Student: An aspartate in a loop of the target sits where both chains of the starting antibody Fv reach it. The target is the bacterial UPF0434 protein Dret_0718.

Target sequence: MSINKELLDLLACPQCKGELEPTGAEDGLICHSCAVVYPVEDGIPVMLIDEAVSLSDWEAGKRRKHP

Starting design: VH: QVQLVQSGAEVKKPGSSVKVSCKASGGSLSDSAVSWVRQAPGQGLEWMGWIIVNVDLSNYAQKFQGRVIITADESSNTAYMELNSLKSEDTAVYYCAKRDLRPSYDSNGNPYRYFDIWGQGTMVTVSS VL: DIVLTQTPLSLPVSLGDQASISCRSSQSPLHDGDETSFHWYLQKPGQSPKLLIYKASNRASGVPDRFSGSGSGTDFTLKISRVEAEDLGVYFCSQSLDGGTITFGAGTKLELK

In silico complex, binder last:
């Protein structure tokens, strides 16, 4: 996955409107203020507050729940 | 059931613009990405761009950058594609397609996210 | 430019035949966990395209199990174990690329001999 720089510059955290930082693998967008990661799936950022993964869970290797 | 209903067919002159609407019923666009894809007569599918509706972020194919504007109105649950400076080669059926950013589940509990729902298509004819 | 090459472009069959359609990409699709951002669509005459296989190998809701997808890297295959009349139409592969852009193959027309 990757997000091009132009799209990243236009994105803001849907909760706090703060800046987003790509994860190292570029499979997520980190909001440090909210301590969450928004997944990037199929090249599309999942910009939904209730689908975000806590930063601690993400760093532990957890991803969005699938029932 | 979620459905996408597009605006009716249009006949346009070269140099003009067209704006096609795509209204969702039975579900909200706010949790979705909406793509626009066109198909010239007898040709394949050509992706034009998408919008992530709740954050109003659009991404365009390079070919259409500068000519296409993709927008959405959450209050009317409608996405739009506007194509400017029309040429005869823009004659095509224009489709909207919705991807739900939330996982969905079948009756067995299996996820089927990435399920695309397509509108019926809108024929745009550009002729002099 | 990233290209998806489908082969064959036309596939004449008899009902009951096994059919196989290939799609080769000039660049690997985006990867999402254990799944690849590579999909197959079927467009029947006069209809909108419909998702058939997502993430290389997963059947969309309501798709019969005679359809199967496989592949990885740059080479992907769609198989139909026993072609039925309702399977006729044009099959498109697609993939997501850098920046979330989407590319489609040129299509494979599955038609009766």
């Amino acid at each position: 996955m990757s997000i091009n720089k132009e799209l990243l510059d236009l994105l803001a955290c849907p909760q706090c409107k703060g800046e987003l930082e790509p994860t190292g693998a570029e499979d997520g967008l980190i909001c440090h203020s909210c301590a969450v990661v928004y997944p990037v799936e199929d090249g599309i950022p999942v910009m939904l507050i209730d689908e975000a993964v806590s930063l601690s869970d993400w760093e532990a290797g957890k991803r969005r729940k699938h029932p | 059931q979620v459905q996408l209903v597009q605006s009716g067919a249009e006949v346009k002159k070269p140099g003009s613009s067209v704006k096609v609407s795509c209204k969702a019923s039975g579900g909200s666009l706010s949790d979705s990405a909406v793509s626009w894809v066109r198909q010239a007569p007898g040709q394949g599918l050509e992706w034009m761009g998408w919008i992530i509706v709740n954050v109003d972020l659009s991404n365009y194919a390079q070919k259409f950058q500068g000519r296409v504007i993709i927008t959405a109105d959450e209050s009317s649950n409608t996405a739009y594609m506007e194509l400017n400076s029309l040429k005869s080669e823009d004659t095509a059926v224009y489709y909207c397609a919705k991807r739900d950013l939330r996982p969905s589940y079948d009756s067995n509990g299996n996820p089927y996210r990435y399920f695309d729902i397509w509108g019926q298509g809108t024929m745009v004819t550009v002729s002099s | 430019d990233i290209v998806l090459t489908q082969t064959p472009l036309s596939l004449p069959v008899s009902l009951g035949d096994q059919a196989s359609i290939s799609c080769r990409s000039s660049q690997s699709p985006l990867h999402d966990g254990d799944e690849t951002s590579f999909h197959w669509y079927l467009q029947k005459p006069g209809q909108s395209p419909k998702l058939l296989i997502y993430k290389a190998s997963n059947r969309a809701s309501g798709v019969p199990d005679r359809f199967s997808g496989s592949g990885s890297g740059t080479d992907f295959t769609l198989k139909i174990s026993r072609v039925e009349a309702e399977d006729l139409g044009v099959y498109f592969c697609s993939q997501s690329l850098d920046g979330g852009t989407i590319t489609f193959g040129a299509g494979t027309k599955l038609e009766l001999k």

How does the interface look?

Tutor: All structures and binding effects here are computed predictions, not measurements. Numbering is sequential along each chain; H: and L: mark the heavy and light chains, and target residues have no prefix. Your aspartate, Asp42, forms a salt bridge with H:Arg99 and hydrogen bonds with L:Ser37, L:His39 and L:Ser96. CDR-H2 covers hydrophobic residues including Leu7, Ile44 and Met47, while H:Arg102 pairs with Asp50 and Glu51.

Student: What happens with H:Ala33Phe + H:Pro103Asp + L:Ser37Arg?

Tutor: Predicted affinity falls. Originally H:Ala33 rests against Ile44, H:Pro103 grazes Glu51 and Arg64, and L:Ser37 bonds to Asp42. The variant cannot be placed reliably. Enlarging two small contact residues may crowd the interface, but no edit can be singled out.

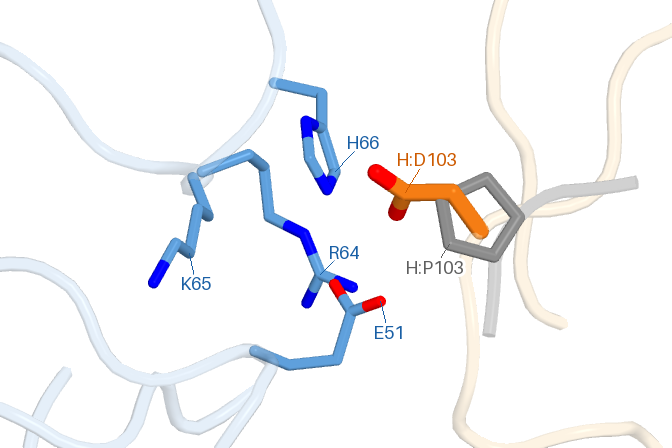
H:Pro103Asp near Glu51, Arg64 and Lys65, with the old side chain gray, the new one orange and target residues blue. Throughout, dashed lines are the polar contacts of just the one model drawn; the description keeps to bonds found in a majority of the models.

Student: And H:Val55Ser?

Tutor: It comes out behind in the prediction. Valine in CDR-H2 lies against Met47, which serine hardly reaches, and hydrogen bonds to Arg64 and Asp42 disappear elsewhere. A small polar side chain probably covers methionine poorly.

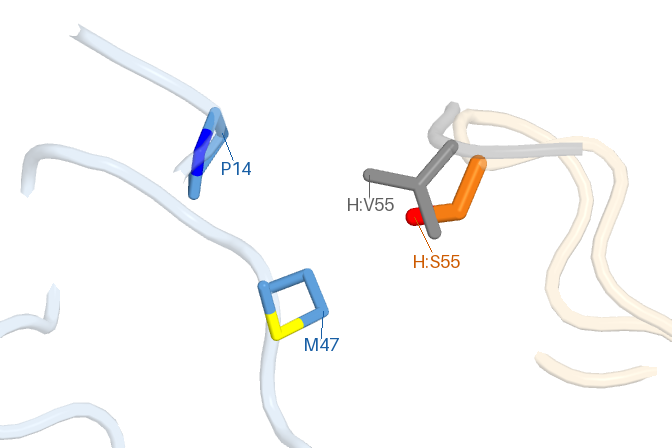
H:Val55Ser with target Pro14 and Met47.

Student: What about H:Trp50Phe, in the same loop?

Tutor: Predicted affinity falls. Tryptophan contacts Leu7, whereas phenylalanine finds no lasting partner, and the same hydrogen bonds are lost. The smaller ring seems unable to span the gap.

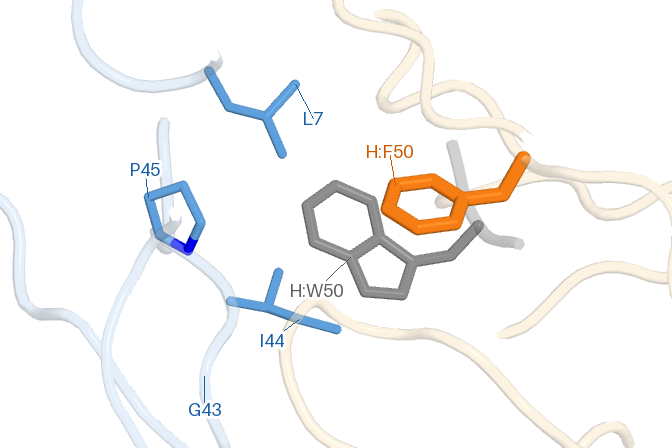
H:Trp50Phe with target Leu7, Ile44 and Pro45.

Student: How does H:Asp31Arg + H:Pro103Ile fare?

Tutor: It comes out far behind in the prediction. H:Asp31 only brushes Leu48, and H:Pro103 is similarly peripheral, so their contacts don't explain the drop. The variant has no dependable pose; losing proline's constraint on CDR-H3 might contribute.

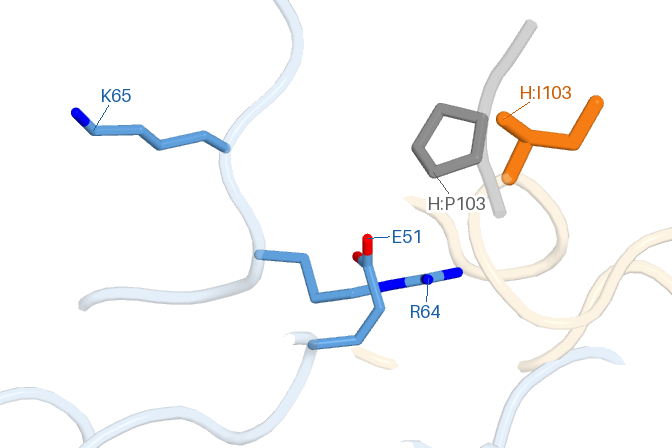
H:Pro103Ile laid onto the earlier design's pose, with Glu51, Arg64 and Lys65.

Student: And H:Tyr114His?

Tutor: Predicted affinity rises, and this becomes the working design. The CDR-H3 tyrosine presses against Asp42, while histidine makes no persistent target contact. Perhaps withdrawing a bulky ring suits a carboxylate that prefers water or polar partners.

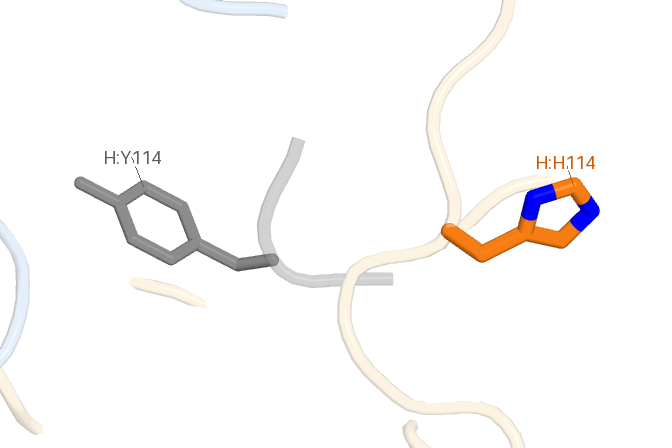
H:Tyr114His, with the old binder laid onto the new pose and no target residue close enough to draw.

Student: What does H:Val55Ile + L:Asp98Pro do on that background?

Tutor: The pair comes out ahead in the prediction, and both edits are kept. Isoleucine retains the Met47 contact with a larger hydrophobic side chain. In CDR-L3, proline gives up aspartate's hydrogen bond to Ser2, but L:Gly100 gains a backbone bond to Ser2, and L:Ser96 bonds to the Asp42 backbone. Either fuller packing or a better-shaped loop could be responsible.

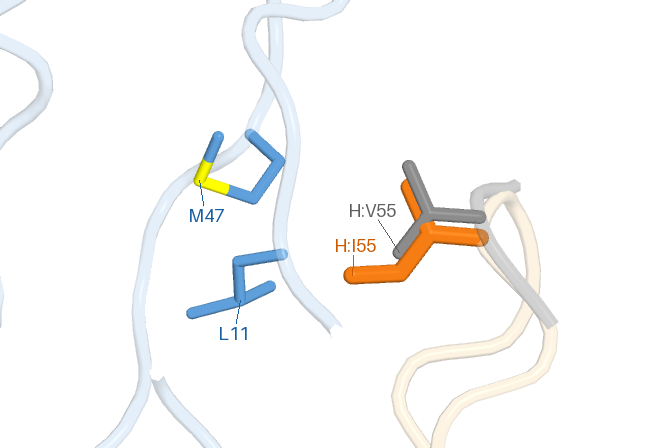
H:Val55Ile with target Leu11 and Met47.

Student: What about H:Asp100Leu?

Tutor: Predicted affinity falls. Neither residue holds a target contact at this CDR-H3 position, so the effect looks indirect. L:Lys55 gains a salt bridge to Asp42, among other changes, but the hydrogen bonds just acquired disappear, as does H:Ala33's contact with Ile44.

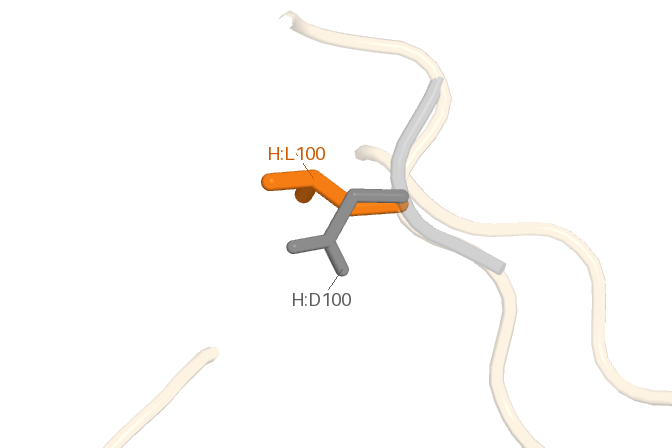
H:Asp100Leu, with no target residue near enough to show.

Student: And H:Ala33Ile + H:Arg113Gly + L:Gly99Lys?

Tutor: Predicted affinity falls sharply. In the working design, H:Ala33 meets Ile44, H:Arg113 pairs with Glu41, and L:Gly99 bonds backbone to backbone with Met1 and Ser2. No trustworthy complex emerges for the variant, so crowding and altered loop flexibility are only possible explanations.

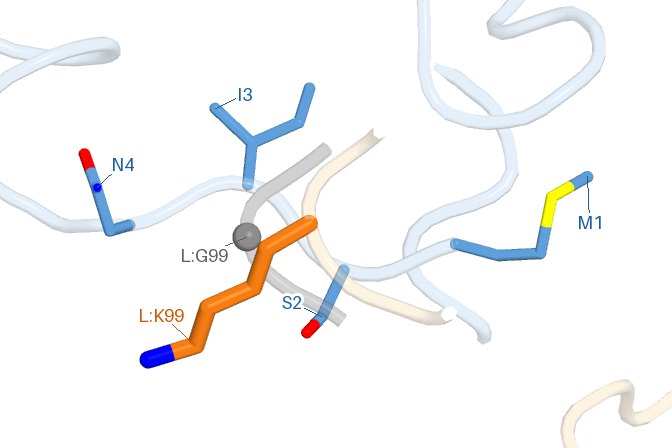
L:Gly99Lys with target Met1, Ser2, Ile3 and Asn4.

Student: How about H:His114Arg?

Tutor: Predicted affinity is about level, so histidine stays. Arginine likewise has no stable target partner, though L:Lys55 gains a salt bridge to Asp42. This position apparently needn't touch the target.

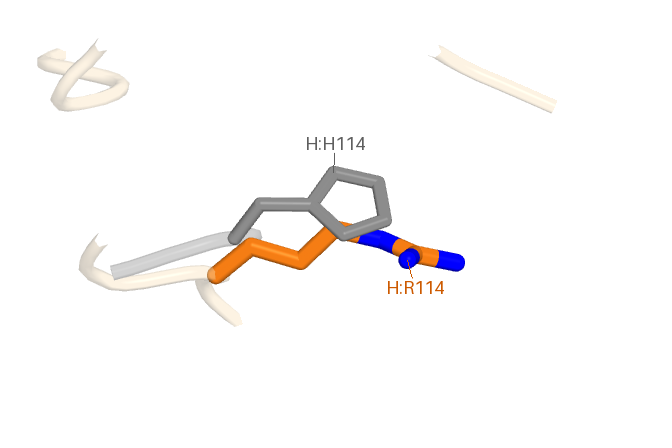
H:His114Arg, with no target residue within drawing distance.

Student: What comes of H:Ala33Trp + L:His39Tyr + L:Lys55Asn?

Tutor: That variant comes out far behind in the prediction. Tryptophan still meets Ile44, but the binding pose moves. L:His39's hydrogen bond and L:Lys55's light contact with Asp42 vanish, along with H:Arg99's salt bridge. New contacts from H:Tyr105 to Arg64 and His66 apparently cannot offset the disruption around Asp42.

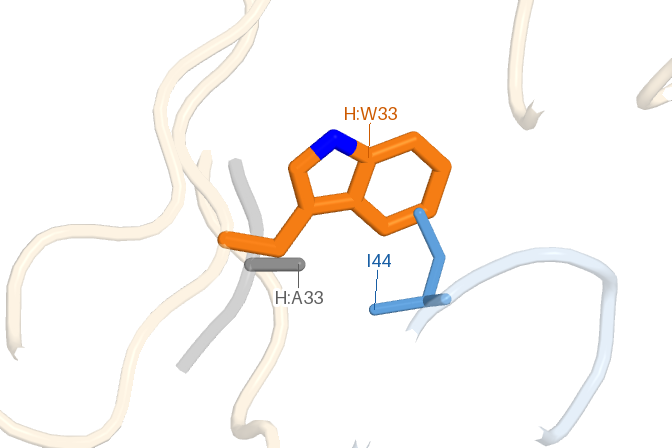
H:Ala33Trp with target Ile44.

Student: And H:Ile52Leu + H:Tyr112Leu + L:Leu97Gly?

Tutor: Predicted affinity rises, and all three join the working design. H:Leu52 keeps Pro45 but releases Ile44, H:112 holds no contact before or after, and L:97 loses a faint touch on Ser2. Elsewhere, H:Asp31 settles against Leu48, H:Arg102 against Glu51 and H:Pro103 against Pro67. That packing may outweigh the lost links from H:Asn59 to Leu7, H:Arg113 to Glu41 and L:His39 to Asp42, though no single edit can be credited.

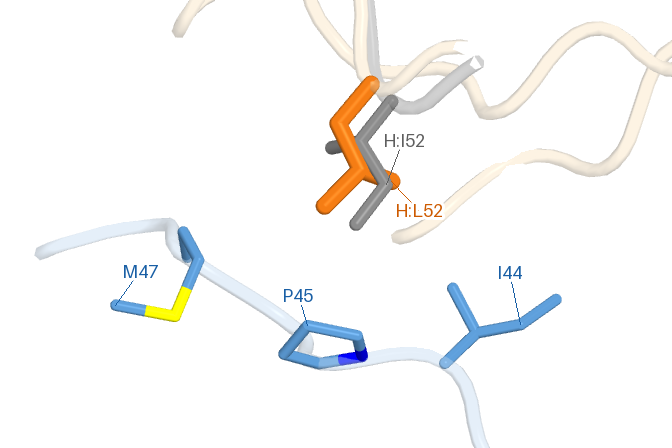
H:Ile52Leu with target Ile44, Pro45 and Met47.

Student: What about H:Leu101Ile + H:His114Phe + L:Leu30Ile?

Tutor: It comes out behind in the prediction. Each new side chain adds packing: H:Ile101 with Val46 and Leu48, H:Phe114 with Asp42, and L:Ile30 with Ser2 and Asp42. However, H:Asp31, H:Arg102 and H:Phe115 lose packing elsewhere. Nonpolar groups against Asp42 may be costly, which would fit the earlier tyrosine result.

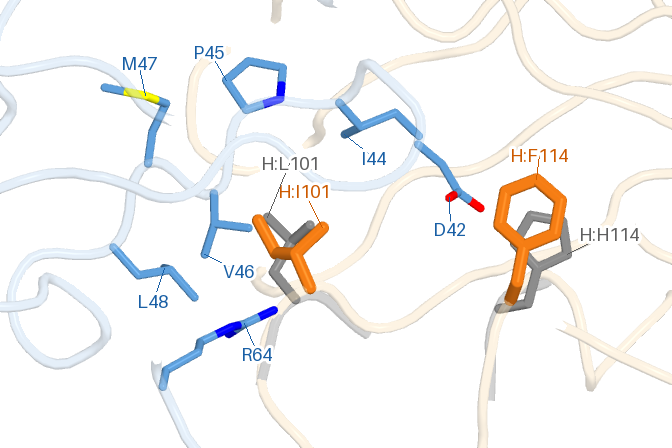
H:Leu101Ile + H:His114Phe with target residues including Asp42, Val46 and Leu48.

Student: How does H:Leu57Ile + H:Asp100Leu + H:Pro103Glu compare?

Tutor: It roughly ties in the prediction and isn't kept. H:Ile57 holds Leu10 and Leu11 but loses Leu7. H:Glu103 trades Pro67 for contact with Arg64 and a backbone hydrogen bond to Glu51, while bringing its own negative charge near Glu51. Since H:Asp100Leu alone is unfavorable on an earlier background, opposing effects may cancel here.

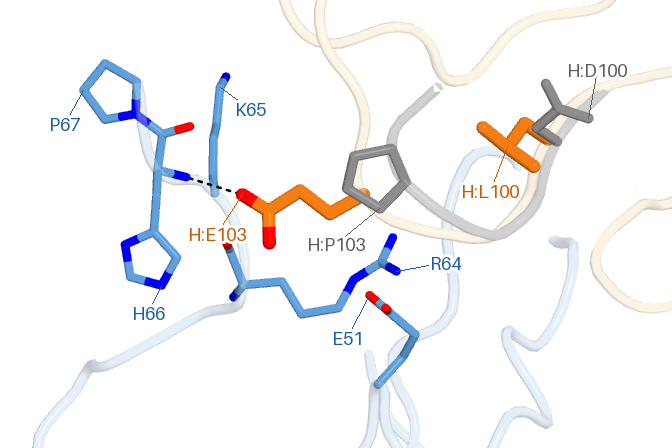
H:Pro103Glu + H:Asp100Leu with target residues including Glu51, Arg64 and Pro67.

Student: And L:Asp32Ser?

Tutor: Predicted affinity hardly moves, so aspartate stays. In CDR-L1 it touches Glu41 and bonds to the Asp42 backbone, but sits near Asp42's like charge. Serine bonds to Asp27 instead. The new bond and reduced repulsion may balance the lost contacts.

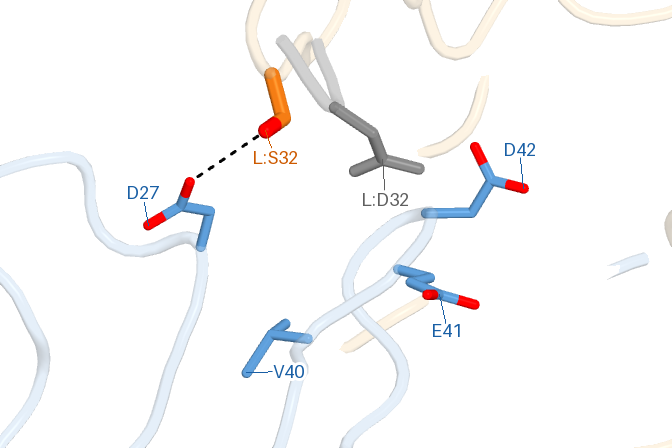
L:Asp32Ser with target Asp27, Glu41 and Asp42.

Student: What happens with H:Ile55Leu + H:Leu101Glu + L:Gly99Asp?

Tutor: Predicted affinity falls steeply. Beforehand, H:Ile55 covers Met47, while the backbones of H:Leu101 and L:Gly99 bond to Arg64 and Ser2, respectively. The variant's placement is uncertain. A charge near hydrophobic Val46 and Leu48 could hurt, as could losing glycine's backbone freedom.

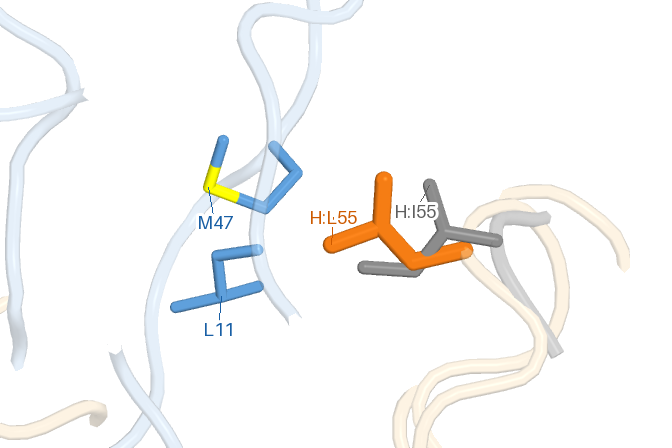
H:Ile55Leu laid onto the earlier design's pose, with Leu11 and Met47.

Student: And H:Leu52Ile + H:Arg113Lys + L:Gly100Val?

Tutor: This comes out far behind in the prediction. H:Ile52 regains Ile44, H:Lys113 loses arginine's glancing contact with Pro67, and L:Val100 presses on Gly43, which glycine only skims. Packing against Leu48, Glu51 and Ile44 is lost elsewhere. Valine may act as a wedge, but its effect isn't isolated.

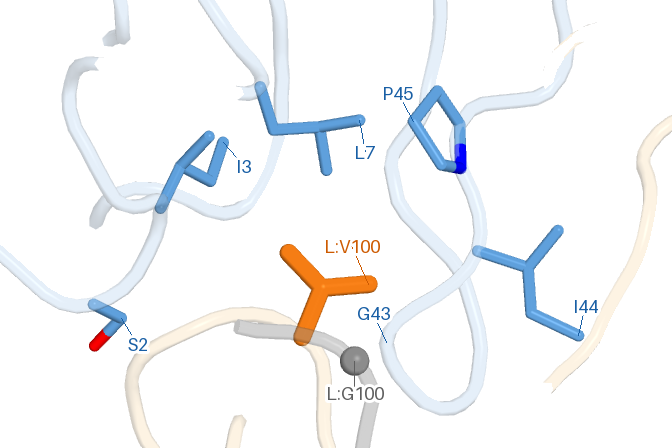
L:Gly100Val with target residues including Ser2, Gly43 and Ile44.

Student: What about H:Trp50Ser + H:Leu52Phe + H:Leu101Phe?

Tutor: Predicted affinity falls a long way. In the working design, H:Trp50 now lies against Ile44, H:Leu52 meets Pro45, and H:Leu101 bonds to Arg64. The new contacts cannot be read with confidence. Removing one ring and adding two others plausibly leaves both a hollow and crowding.

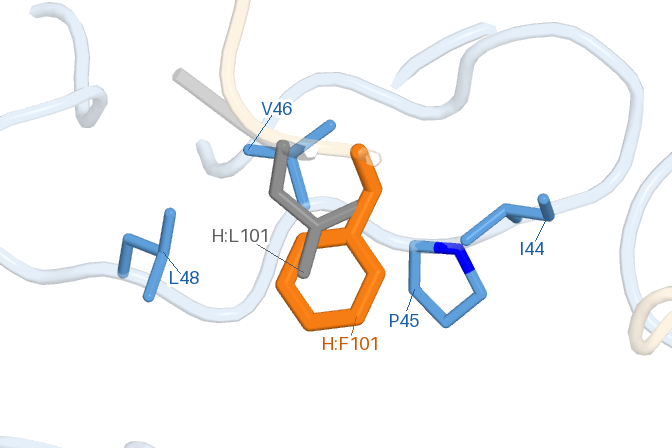
H:Leu101Phe with target Ile44, Pro45, Val46 and Leu48.

Student: And H:Arg102Glu + H:Arg113Met?

Tutor: In the prediction, the pair comes out far behind. H:Arg102 lies along Leu48 and forms salt bridges with Asp50 and Glu51, whereas H:Arg113 scarcely reaches Pro67. Charge reversal beside that acidic pair is the likelier cause, though the edits come together and yield no reliable pose.

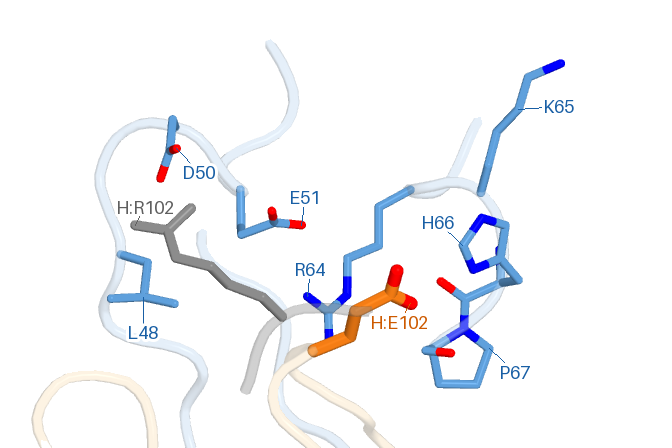
H:Arg102Glu laid onto the earlier design's pose, with Leu48, Asp50 and Glu51.

Student: Which design leads overall?

Tutor: The one carrying H:Ile52Leu + H:Val55Ile + H:Tyr112Leu + H:Tyr114His + L:Leu97Gly + L:Asp98Pro. It comes out far ahead of the start in the prediction, with a confidently modelled interface.

Final design: VH: QVQLVQSGAEVKKPGSSVKVSCKASGGSLSDSAVSWVRQAPGQGLEWMGWILVNIDLSNYAQKFQGRVIITADESSNTAYMELNSLKSEDTAVYYCAKRDLRPSYDSNGNPLRHFDIWGQGTMVTVSS VL: DIVLTQTPLSLPVSLGDQASISCRSSQSPLHDGDETSFHWYLQKPGQSPKLLIYKASNRASGVPDRFSGSGSGTDFTLKISRVEAEDLGVYFCSQSGPGGTITFGAGTKLELK

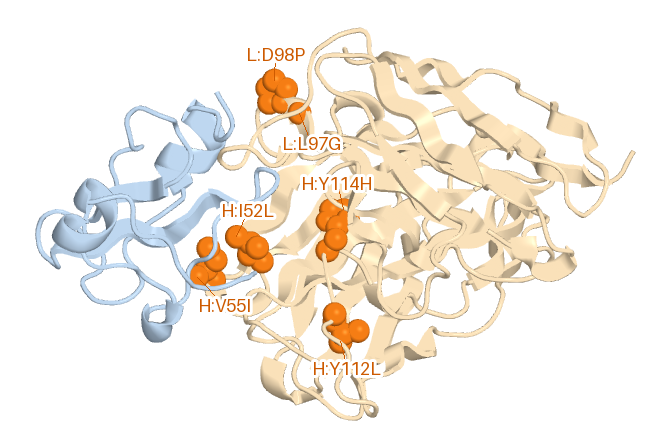
The final complex, with the target pale blue, the binder pale orange and side chains that differ from the start as orange spheres.

Student: So what does this target want from a binder?

Tutor: The predictions favor polar and positive partners around Asp42: salt bridges from H:Arg99 and L:Lys55, and hydrogen bonds from L:Ser37 and L:Ser96. At H:114, they prefer histidine or arginine to tyrosine. Asp50 and Glu51 also appear to want a positive partner, supplied by H:Arg102.

Over the hydrophobic surface, they favor a large ring at H:Trp50, which meets Ile44 along with H:Ala33 and H:Phe115. Aliphatic side chains cover the rest: H:Leu52 on Pro45, H:Ile55 on Met47, and H:Leu57 on Leu7, Leu10 and Leu11.

Single edits argue against serine at H:55, a smaller ring at H:50 and, less firmly, leucine at H:100. More tentatively, because the evidence comes from combined edits, the predictions favor keeping H:33 small, retaining glycine at L:99 and L:100, and avoiding negative charge at H:101 and H:102.